Interviewer: What is the target?

Designer: It is VirB7, a putative lipoprotein of a type IV secretion system from Pseudomonadota.

Interviewer: The target sequence is: MKRSLMGLGLVLLLAGCANLGREGGSAAAPPVGIDGQACAGRAPQAVPGLSPSSQPVLQRQVQLPSGKGGVCDAQVFSVSEQPIKLYRVFDASKPYTKFGGWWSLERPSGSRDSYRAANAICPEWSPLDRLAVCEVHPGTQLVIGSTQSAGCADGSTFPKTAAQQVFVPNNGRIGIVHVGACSEEAIWAP

The starting minibinder, 86 residues long, is: NTGFDFENVEESPVDLKNMTDEEFEELMEELFDYLDKKTPEERDKYIMRFEDHMKKQFEGNPEAFQEFLDKYKEKMKKHYGKKYLQ

Modelled complex:
Amino acid sequence: MKRSLMGLGLVLLLAGCANLGREGGSAAAPPVGIDGQACAGRAPQAVPGLSPSSQPVLQRQVQLPSGKGGVCDAQVFSVSEQPIKLYRVFDASKPYTKFGGWWSLERPSGSRDSYRAANAICPEWSPLDRLAVCEVHPGTQLVIGSTQSAGCADGSTFPKTAAQQVFVPNNGRIGIVHVGACSEEAIWAP
Amino acid sequence: NTGFDFENVEESPVDLKNMTDEEFEELMEELFDYLDKKTPEERDKYIMRFEDHMKKQFEGNPEAFQEFLDKYKEKMKKHYGKKYLQ
Repeated sequence: MKRSLMGLGLVLLLAGCANLGREGGSAAAPPVGIDGQACAGRAPQAVPGLSPSSQPVLQRQVQLPSGKGGVCDAQVFSVSEQPIKLYRVFDASKPYTKFGGWWSLERPSGSRDSYRAANAICPEWSPLDRLAVCEVHPGTQLVIGSTQSAGCADGSTFPKTAAQQVFVPNNGRIGIVHVGACSEEAIWAP
Repeated sequence: NTGFDFENVEESPVDLKNMTDEEFEELMEELFDYLDKKTPEERDKYIMRFEDHMKKQFEGNPEAFQEFLDKYKEKMKKHYGKKYLQ
């Protein structure tokens, strides 16, 4: 391991460039979205229970330009032989929104406001007042990517973030659902 | 103008299964003009009716339904972004 950095005084290095230094795994340039602008994070390289896949039609639907939400960097995956658990915060007053498209790999943490900002969810789209935990059916293709910026109805915006979002091609309005074994629970106090 | 009856979607005389590309583009422009005059709640309810109509029109034709649905969804996402099917 080379460390010509020595400069350490060892404060070690301020500028941590970044993280660093080692040649191969060095910080690569950030991914670029379909509009040529840098993303604030990247799709994962690997996720337990998922296999990298290709589905250009699906990816094109949700890898969107700045201001439109969705994902900036994107990777398609297929659910392997075992179902995986995903988490969705939805509108309790509209039960069919439980079967929407956008899910998280991890149980939401922090506040409603921080979740909303991390995932670029405009207030008028959902009150985010109920959590569904569901299993995605094996063989389902889905998209995971970093959060794209969104413009909201009141003129405000949510910037790009490094948070990863999962798109499952559900349409709960007409009964197209790729998840099951669901449970629901309250999330965040009113 | 396609002649689609947006107020009575279930009884519209327009056959979605046999549209040309030009008729499809015109239909989508007309649909967006109609939807953009609605409140968000009215729009959500109407989209459900319209998509249910699509599903019924293509009953028994899953490949044709998927082809229509793919181009429809691309238009909806281009127009509404993530908000569509959020």

Where does it sit?

Designer: Its second helix lies near target Tyr96 and Arg173, its third along target Arg60 and Gln61, and its tail against target Trp102 and Trp125. All structures and effects on binding here are computed predictions, not measurements.

Interviewer: Do glutamate in place of Met48 and phenylalanine in place of Leu85 weaken or strengthen the association?

Designer: They are predicted to weaken it greatly. Met48 rests against target Tyr96 and Arg173, whereas glutamate only grazes Arg173. Phe85 keeps the backbone hydrogen bond to target Gly101 and meets Gln61, Val62 and Phe167. Losing methionine's packing may hurt, but neither mutation is isolated.

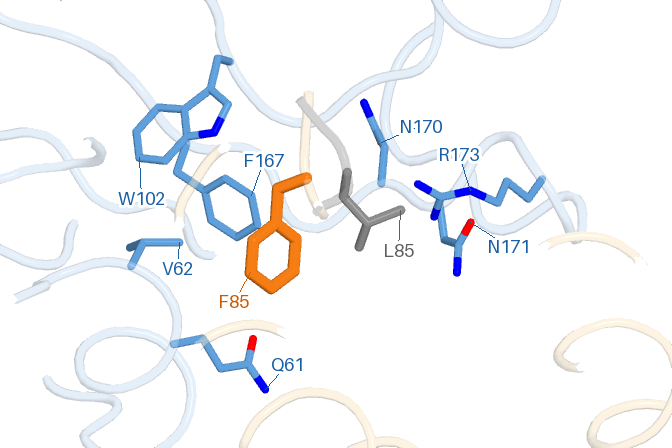
Phenylalanine in place of Leu85 near target Gln61, Val62 and Phe167, with the old side chain gray, the new orange and target residues blue. Each close-up shows one of several predicted models, with close polar atoms joined by dashes; some don't hold up in repeat predictions, and the text doesn't count them.

Interviewer: How would binding shift with aspartate in place of Glu51 and tyrosine in place of Leu85?

Designer: It is expected to weaken sharply. Both original residues touch target Asn171, Glu51 through a hydrogen bond. Aspartate may be too short or tyrosine too bulky, but no reliable pose emerges to show it.

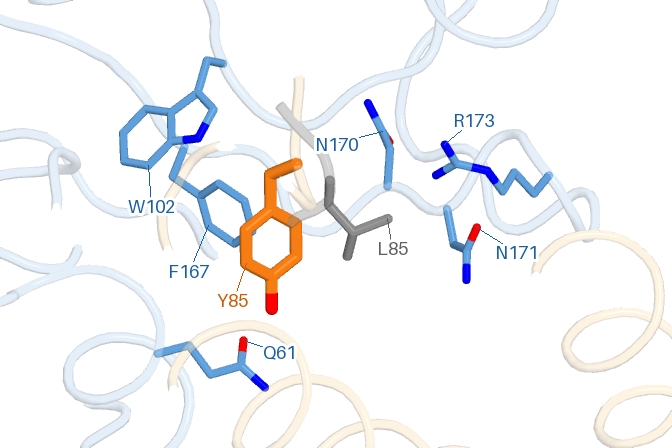
Tyrosine in place of Leu85, near target Phe167 and Asn171.

Interviewer: With phenylalanine in place of Lys55, is binding tighter than for the parent sequence, our best so far?

Designer: No, predicted binding is far weaker, and the pose is uncertain. Lysine hydrogen-bonds to the backbone of target Ile174, which a phenyl ring cannot do.

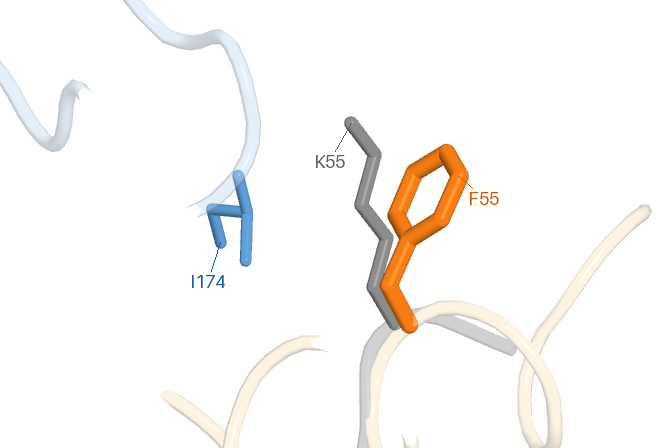
Phenylalanine in place of Lys55, beside target Ile174.

Interviewer: Does a design with proline in place of Asp70 and arginine in place of Tyr84 bind more tightly?

Designer: No, much less tightly in the prediction, with no dependable placement. Asp70 lies against target Val57, and Tyr84 skims target Asn171 and Arg173. Proline could disturb the third helix, and arginine could repel Arg173.

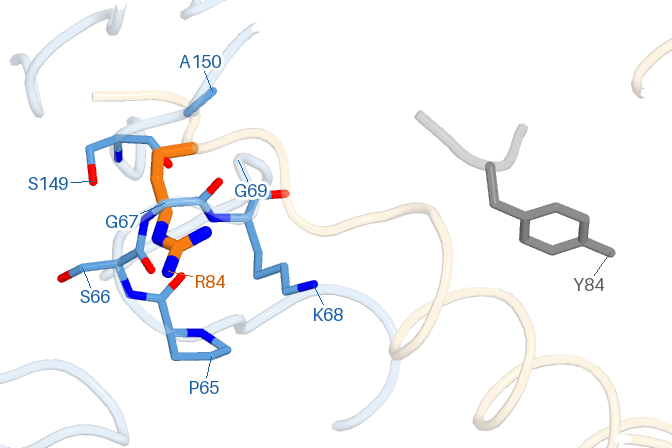
Arginine in place of Tyr84, overlaid on the parent's pose, with target Pro65, Lys68 and Ser149.

Interviewer: Do tryptophan in place of Glu51 and tyrosine in place of Asp70 weaken or strengthen binding?

Designer: They weaken modelled binding severely and leave the pose unresolved. Bulky rings replace acids that touch target Asn171 and Val57, perhaps suiting this arginine-bearing surface poorly.

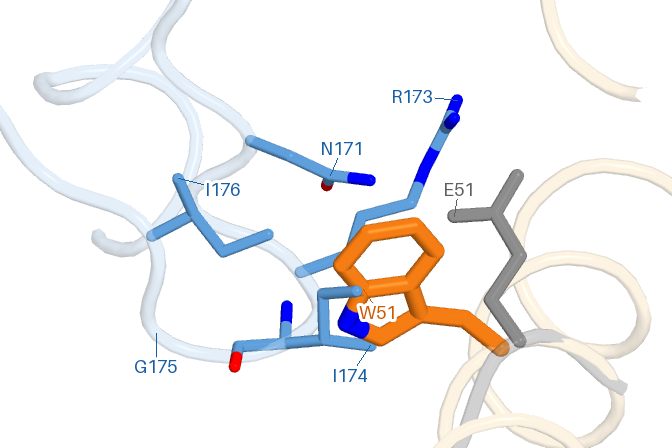
Tryptophan in place of Glu51, overlaid on the parent's pose, near target Asn171, Arg173 and Ile174.

Interviewer: How would binding shift with alanine in place of Lys83?

Designer: It is predicted to fall steeply, with no trustworthy pose. Lysine's long chain lies against target Trp125, and a methyl group probably cannot cover that ring.

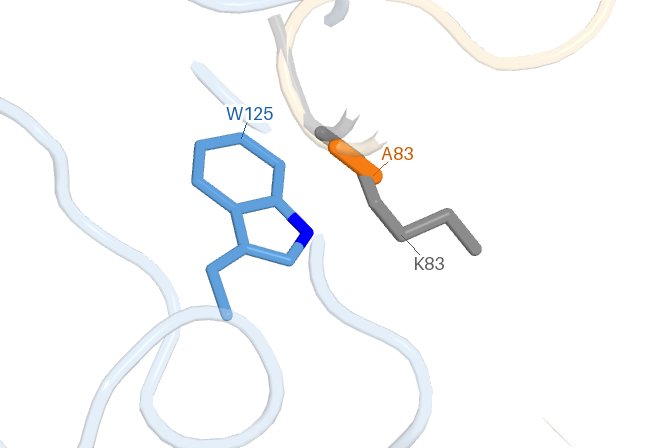
Alanine in place of Lys83, beside target Trp125.

Interviewer: Is binding tighter with methionine in place of Lys83?

Designer: No, computed binding is far weaker, and the placement is again unclear. Methionine is long and nonpolar, so length alone seems insufficient beside target Trp125.

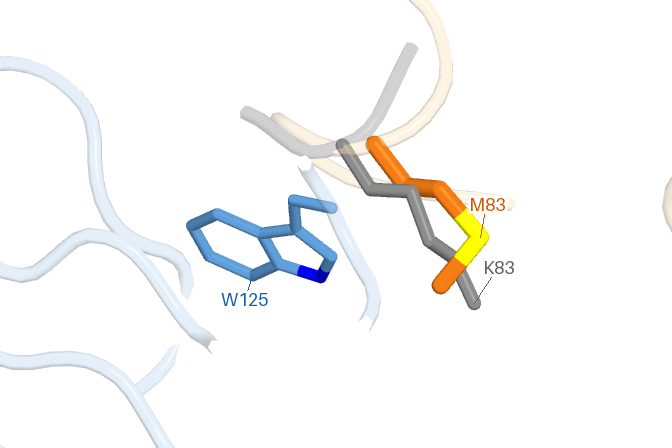
Methionine in place of Lys83, beside target Trp125.

Interviewer: Does the design with aspartate in place of Lys78 bind more tightly?

Designer: No, less tightly, as modelled. Lys78's backbone hydrogen-bonds to target Lys68, while aspartate holds no lasting contact, and binder Lys82 also loses its bond to Lys68. Aspartate, a poor helix former, may unsettle the helix end.

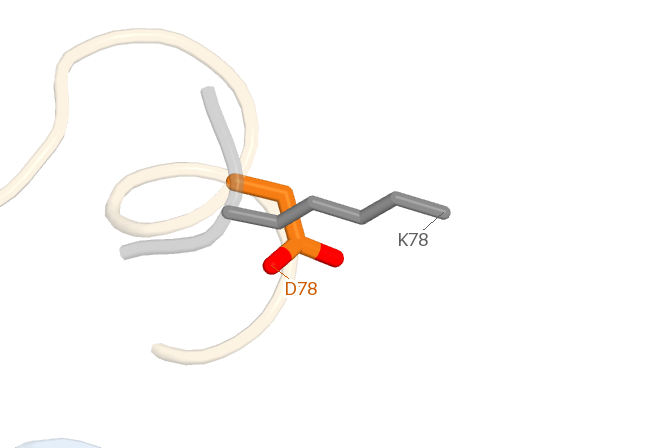
Aspartate in place of Lys78, with no target residue close enough to draw.

Interviewer: Does glutamate in place of Lys83 weaken or strengthen the association?

Designer: It weakens it in the prediction, though less than alanine or methionine. Packing against target Trp125 survives, suggesting that a long, charged side chain fits here. Elsewhere contacts rearrange, and binder Glu74 loses its salt bridge to target Arg60.

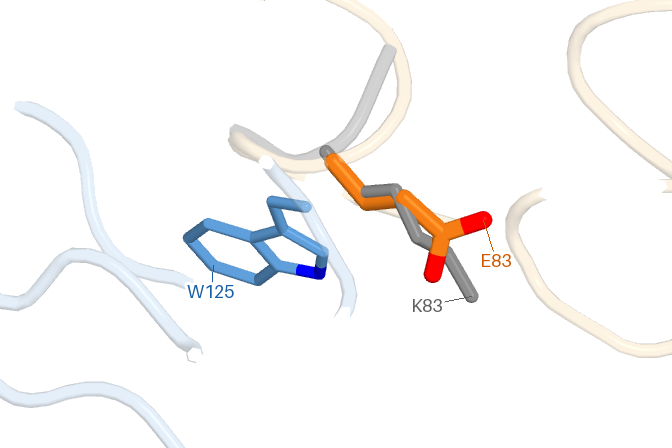
Glutamate in place of Lys83, beside target Trp125.

Interviewer: How would binding shift with glutamate in place of Lys73?

Designer: It is predicted to strengthen greatly, and this becomes the parent sequence. Lysine leans on target Gln61, whereas glutamate hydrogen-bonds to target Asn171. Binder Asp70, Glu74 and Lys77 also gain contacts with Gln61, so an acceptor for Asn171's amide may seat the whole helix better.

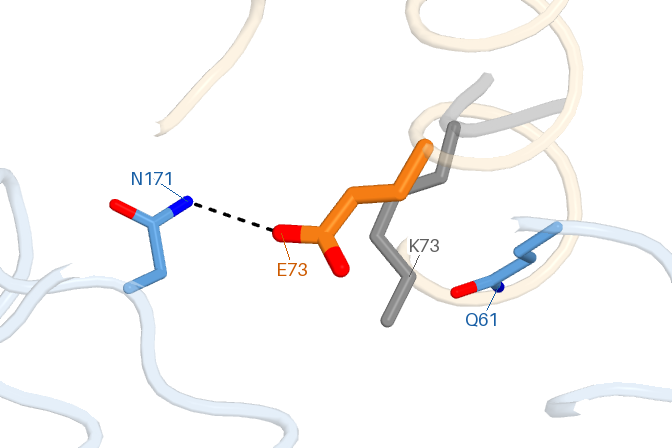
Glutamate in place of Lys73, with target Gln61 and Asn171.

Interviewer: With isoleucine in place of Leu85, is binding tighter than for that parent?

Designer: No, it is computed to be far weaker. Leucine touches target Asn171 and pairs backbones with Gly101, while isoleucine shifts to target Gly100 and Trp102. Branching next to the backbone may disfavor the original pairing.

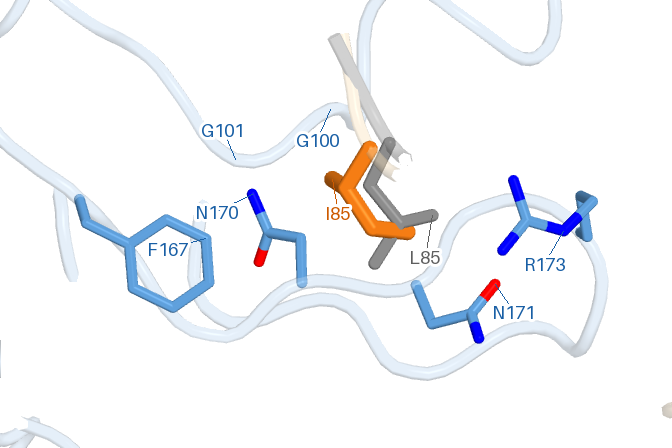
Isoleucine in place of Leu85, near target Gly100, Gly101 and Asn171.

Interviewer: Does the design with phenylalanine in place of both Tyr84 and Leu85 bind more tightly?

Designer: No, less tightly, by prediction. Phe84 settles against target Arg173, and Phe85 keeps leucine's contacts while adding target Phe167. These contacts don't explain the decline.

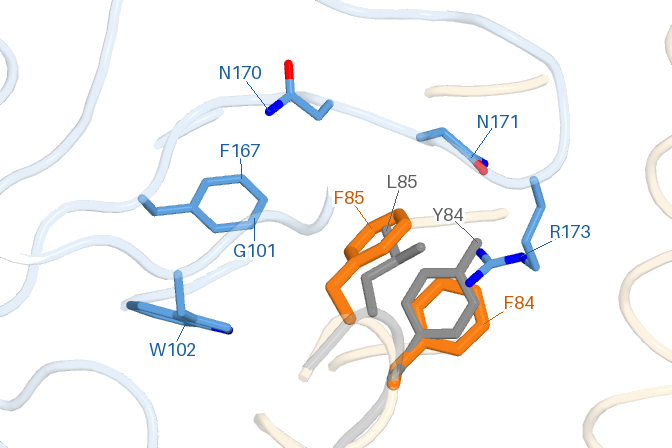
Phenylalanine in place of Tyr84 and Leu85, near target Phe167, Asn171 and Arg173.

Interviewer: Does lysine in place of Asp52 weaken or strengthen the association?

Designer: It strengthens the predicted association and joins the parent sequence. Aspartate only brushes target Ile174, and lysine only brushes that residue and Arg173, so the contacts offer no clear reason.

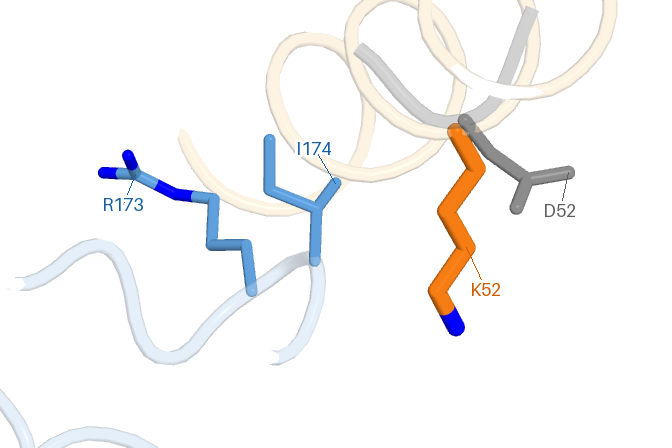
Lysine in place of Asp52, near target Arg173 and Ile174.

Interviewer: How would binding shift with tyrosine in place of Glu51?

Designer: It is expected to drop sharply. In this parent, Glu51 hydrogen-bonds to target Asn171 and forms a salt bridge with Arg173. Tyrosine merely rests on target Ile174, and binder Met48 loses target Tyr96. Both glutamate's charge and its reach probably matter.

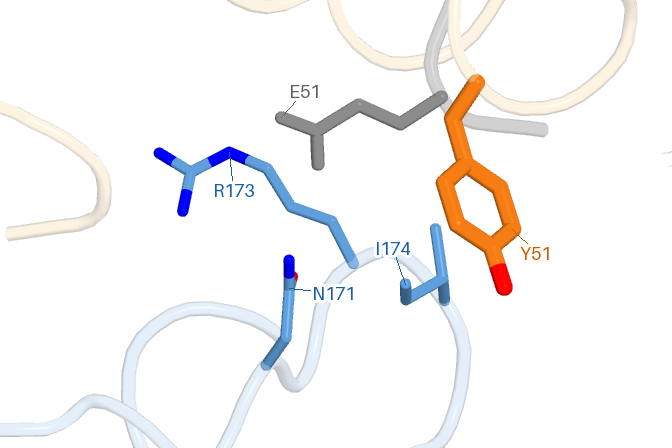
Tyrosine in place of Glu51, near target Asn171, Arg173 and Ile174.

Interviewer: Is binding tighter with methionine in place of Glu73 and alanine in place of Gly81?

Designer: No, modelled binding is much weaker. Methionine gives up the hydrogen bond to target Asn171. Alanine presses on target Lys68, which glycine hardly touches, and binder His79 loses its backbone bond there. Either mutation could be responsible.

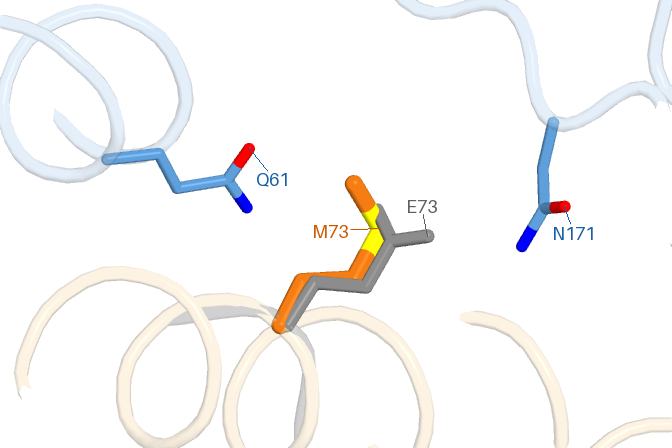
Methionine in place of Glu73, with target Gln61 and Asn171.

Interviewer: Does the design with aspartate in place of Gly81 bind more tightly?

Designer: No, far less tightly in the prediction, without a settled pose. Gly81 passes lightly by target Leu64 and Lys68, where the tail may need glycine's small size or flexibility.

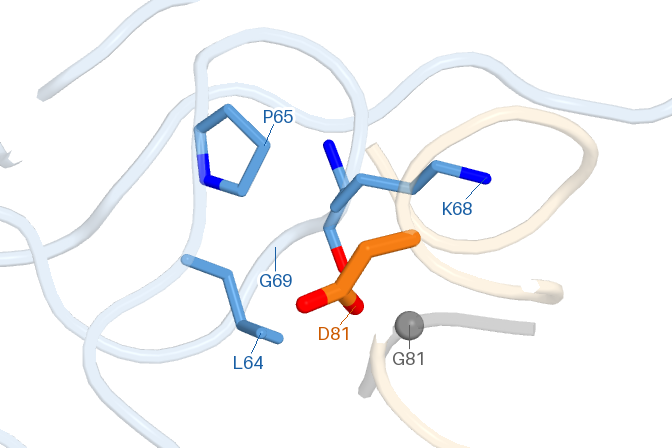
Aspartate in place of Gly81, overlaid on the parent's pose, near target Leu64 and Lys68.

Interviewer: Do leucine in place of Lys77 and histidine in place of Lys78 weaken or strengthen binding?

Designer: They strengthen predicted binding, and both are kept. Leucine stays against target Gln61 but loses lysine's hydrogen bond there and its contacts with target Val62 and Phe167. Where Lys78 now only grazes target Lys68, histidine hydrogen-bonds to target Arg60's backbone and meets Leu64. That may outweigh the losses, though the credit cannot be divided.

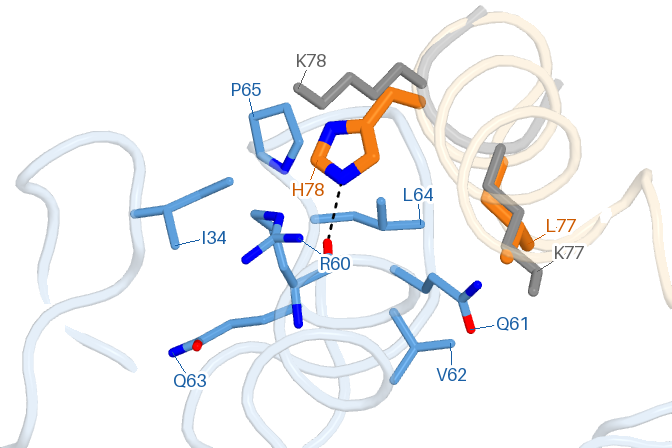
Leucine in place of Lys77 and histidine in place of Lys78, near target Arg60, Gln61 and Leu64.

Interviewer: Which design ranks best overall?

Designer: The one carrying Lys52, Glu73, Leu77 and His78, whose confidently modelled interface ranks far above the start: NTGFDFENVEESPVDLKNMTDEEFEELMEELFDYLDKKTPEERDKYIMRFEKHMKKQFEGNPEAFQEFLDKYEEKMLHHYGKKYLQ

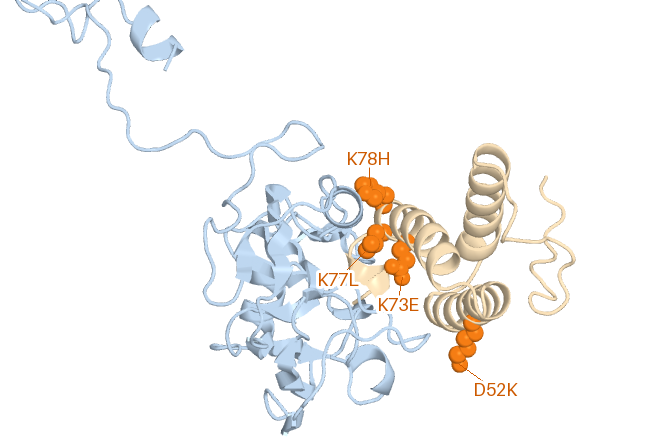
The final complex, with the target pale blue, the binder pale orange and side chains differing from the start as orange spheres.

Interviewer: What does this target want from a binder?

Designer: The predictions favor glutamates at binder positions 51 and 73, both hydrogen-bonding to target Asn171, with the first also pairing with Arg173. They favor methionine at 48 against target Tyr96, lysine at 52, a hydrogen-bond donor at 55, and leucine with histidine at 77 and 78.

In the tail, they favor glycine at 81, lysine at 83 against target Trp125, and leucine at 85 pairing backbones with target Gly101. Binder Lys82 makes extensive contacts, though no design varies it. The predictions argue against aromatic rings at 51 or 55, aspartate at 78 or 81, and isoleucine at 85. Aromatic rings at 85 also fare poorly, but appear only alongside other mutations.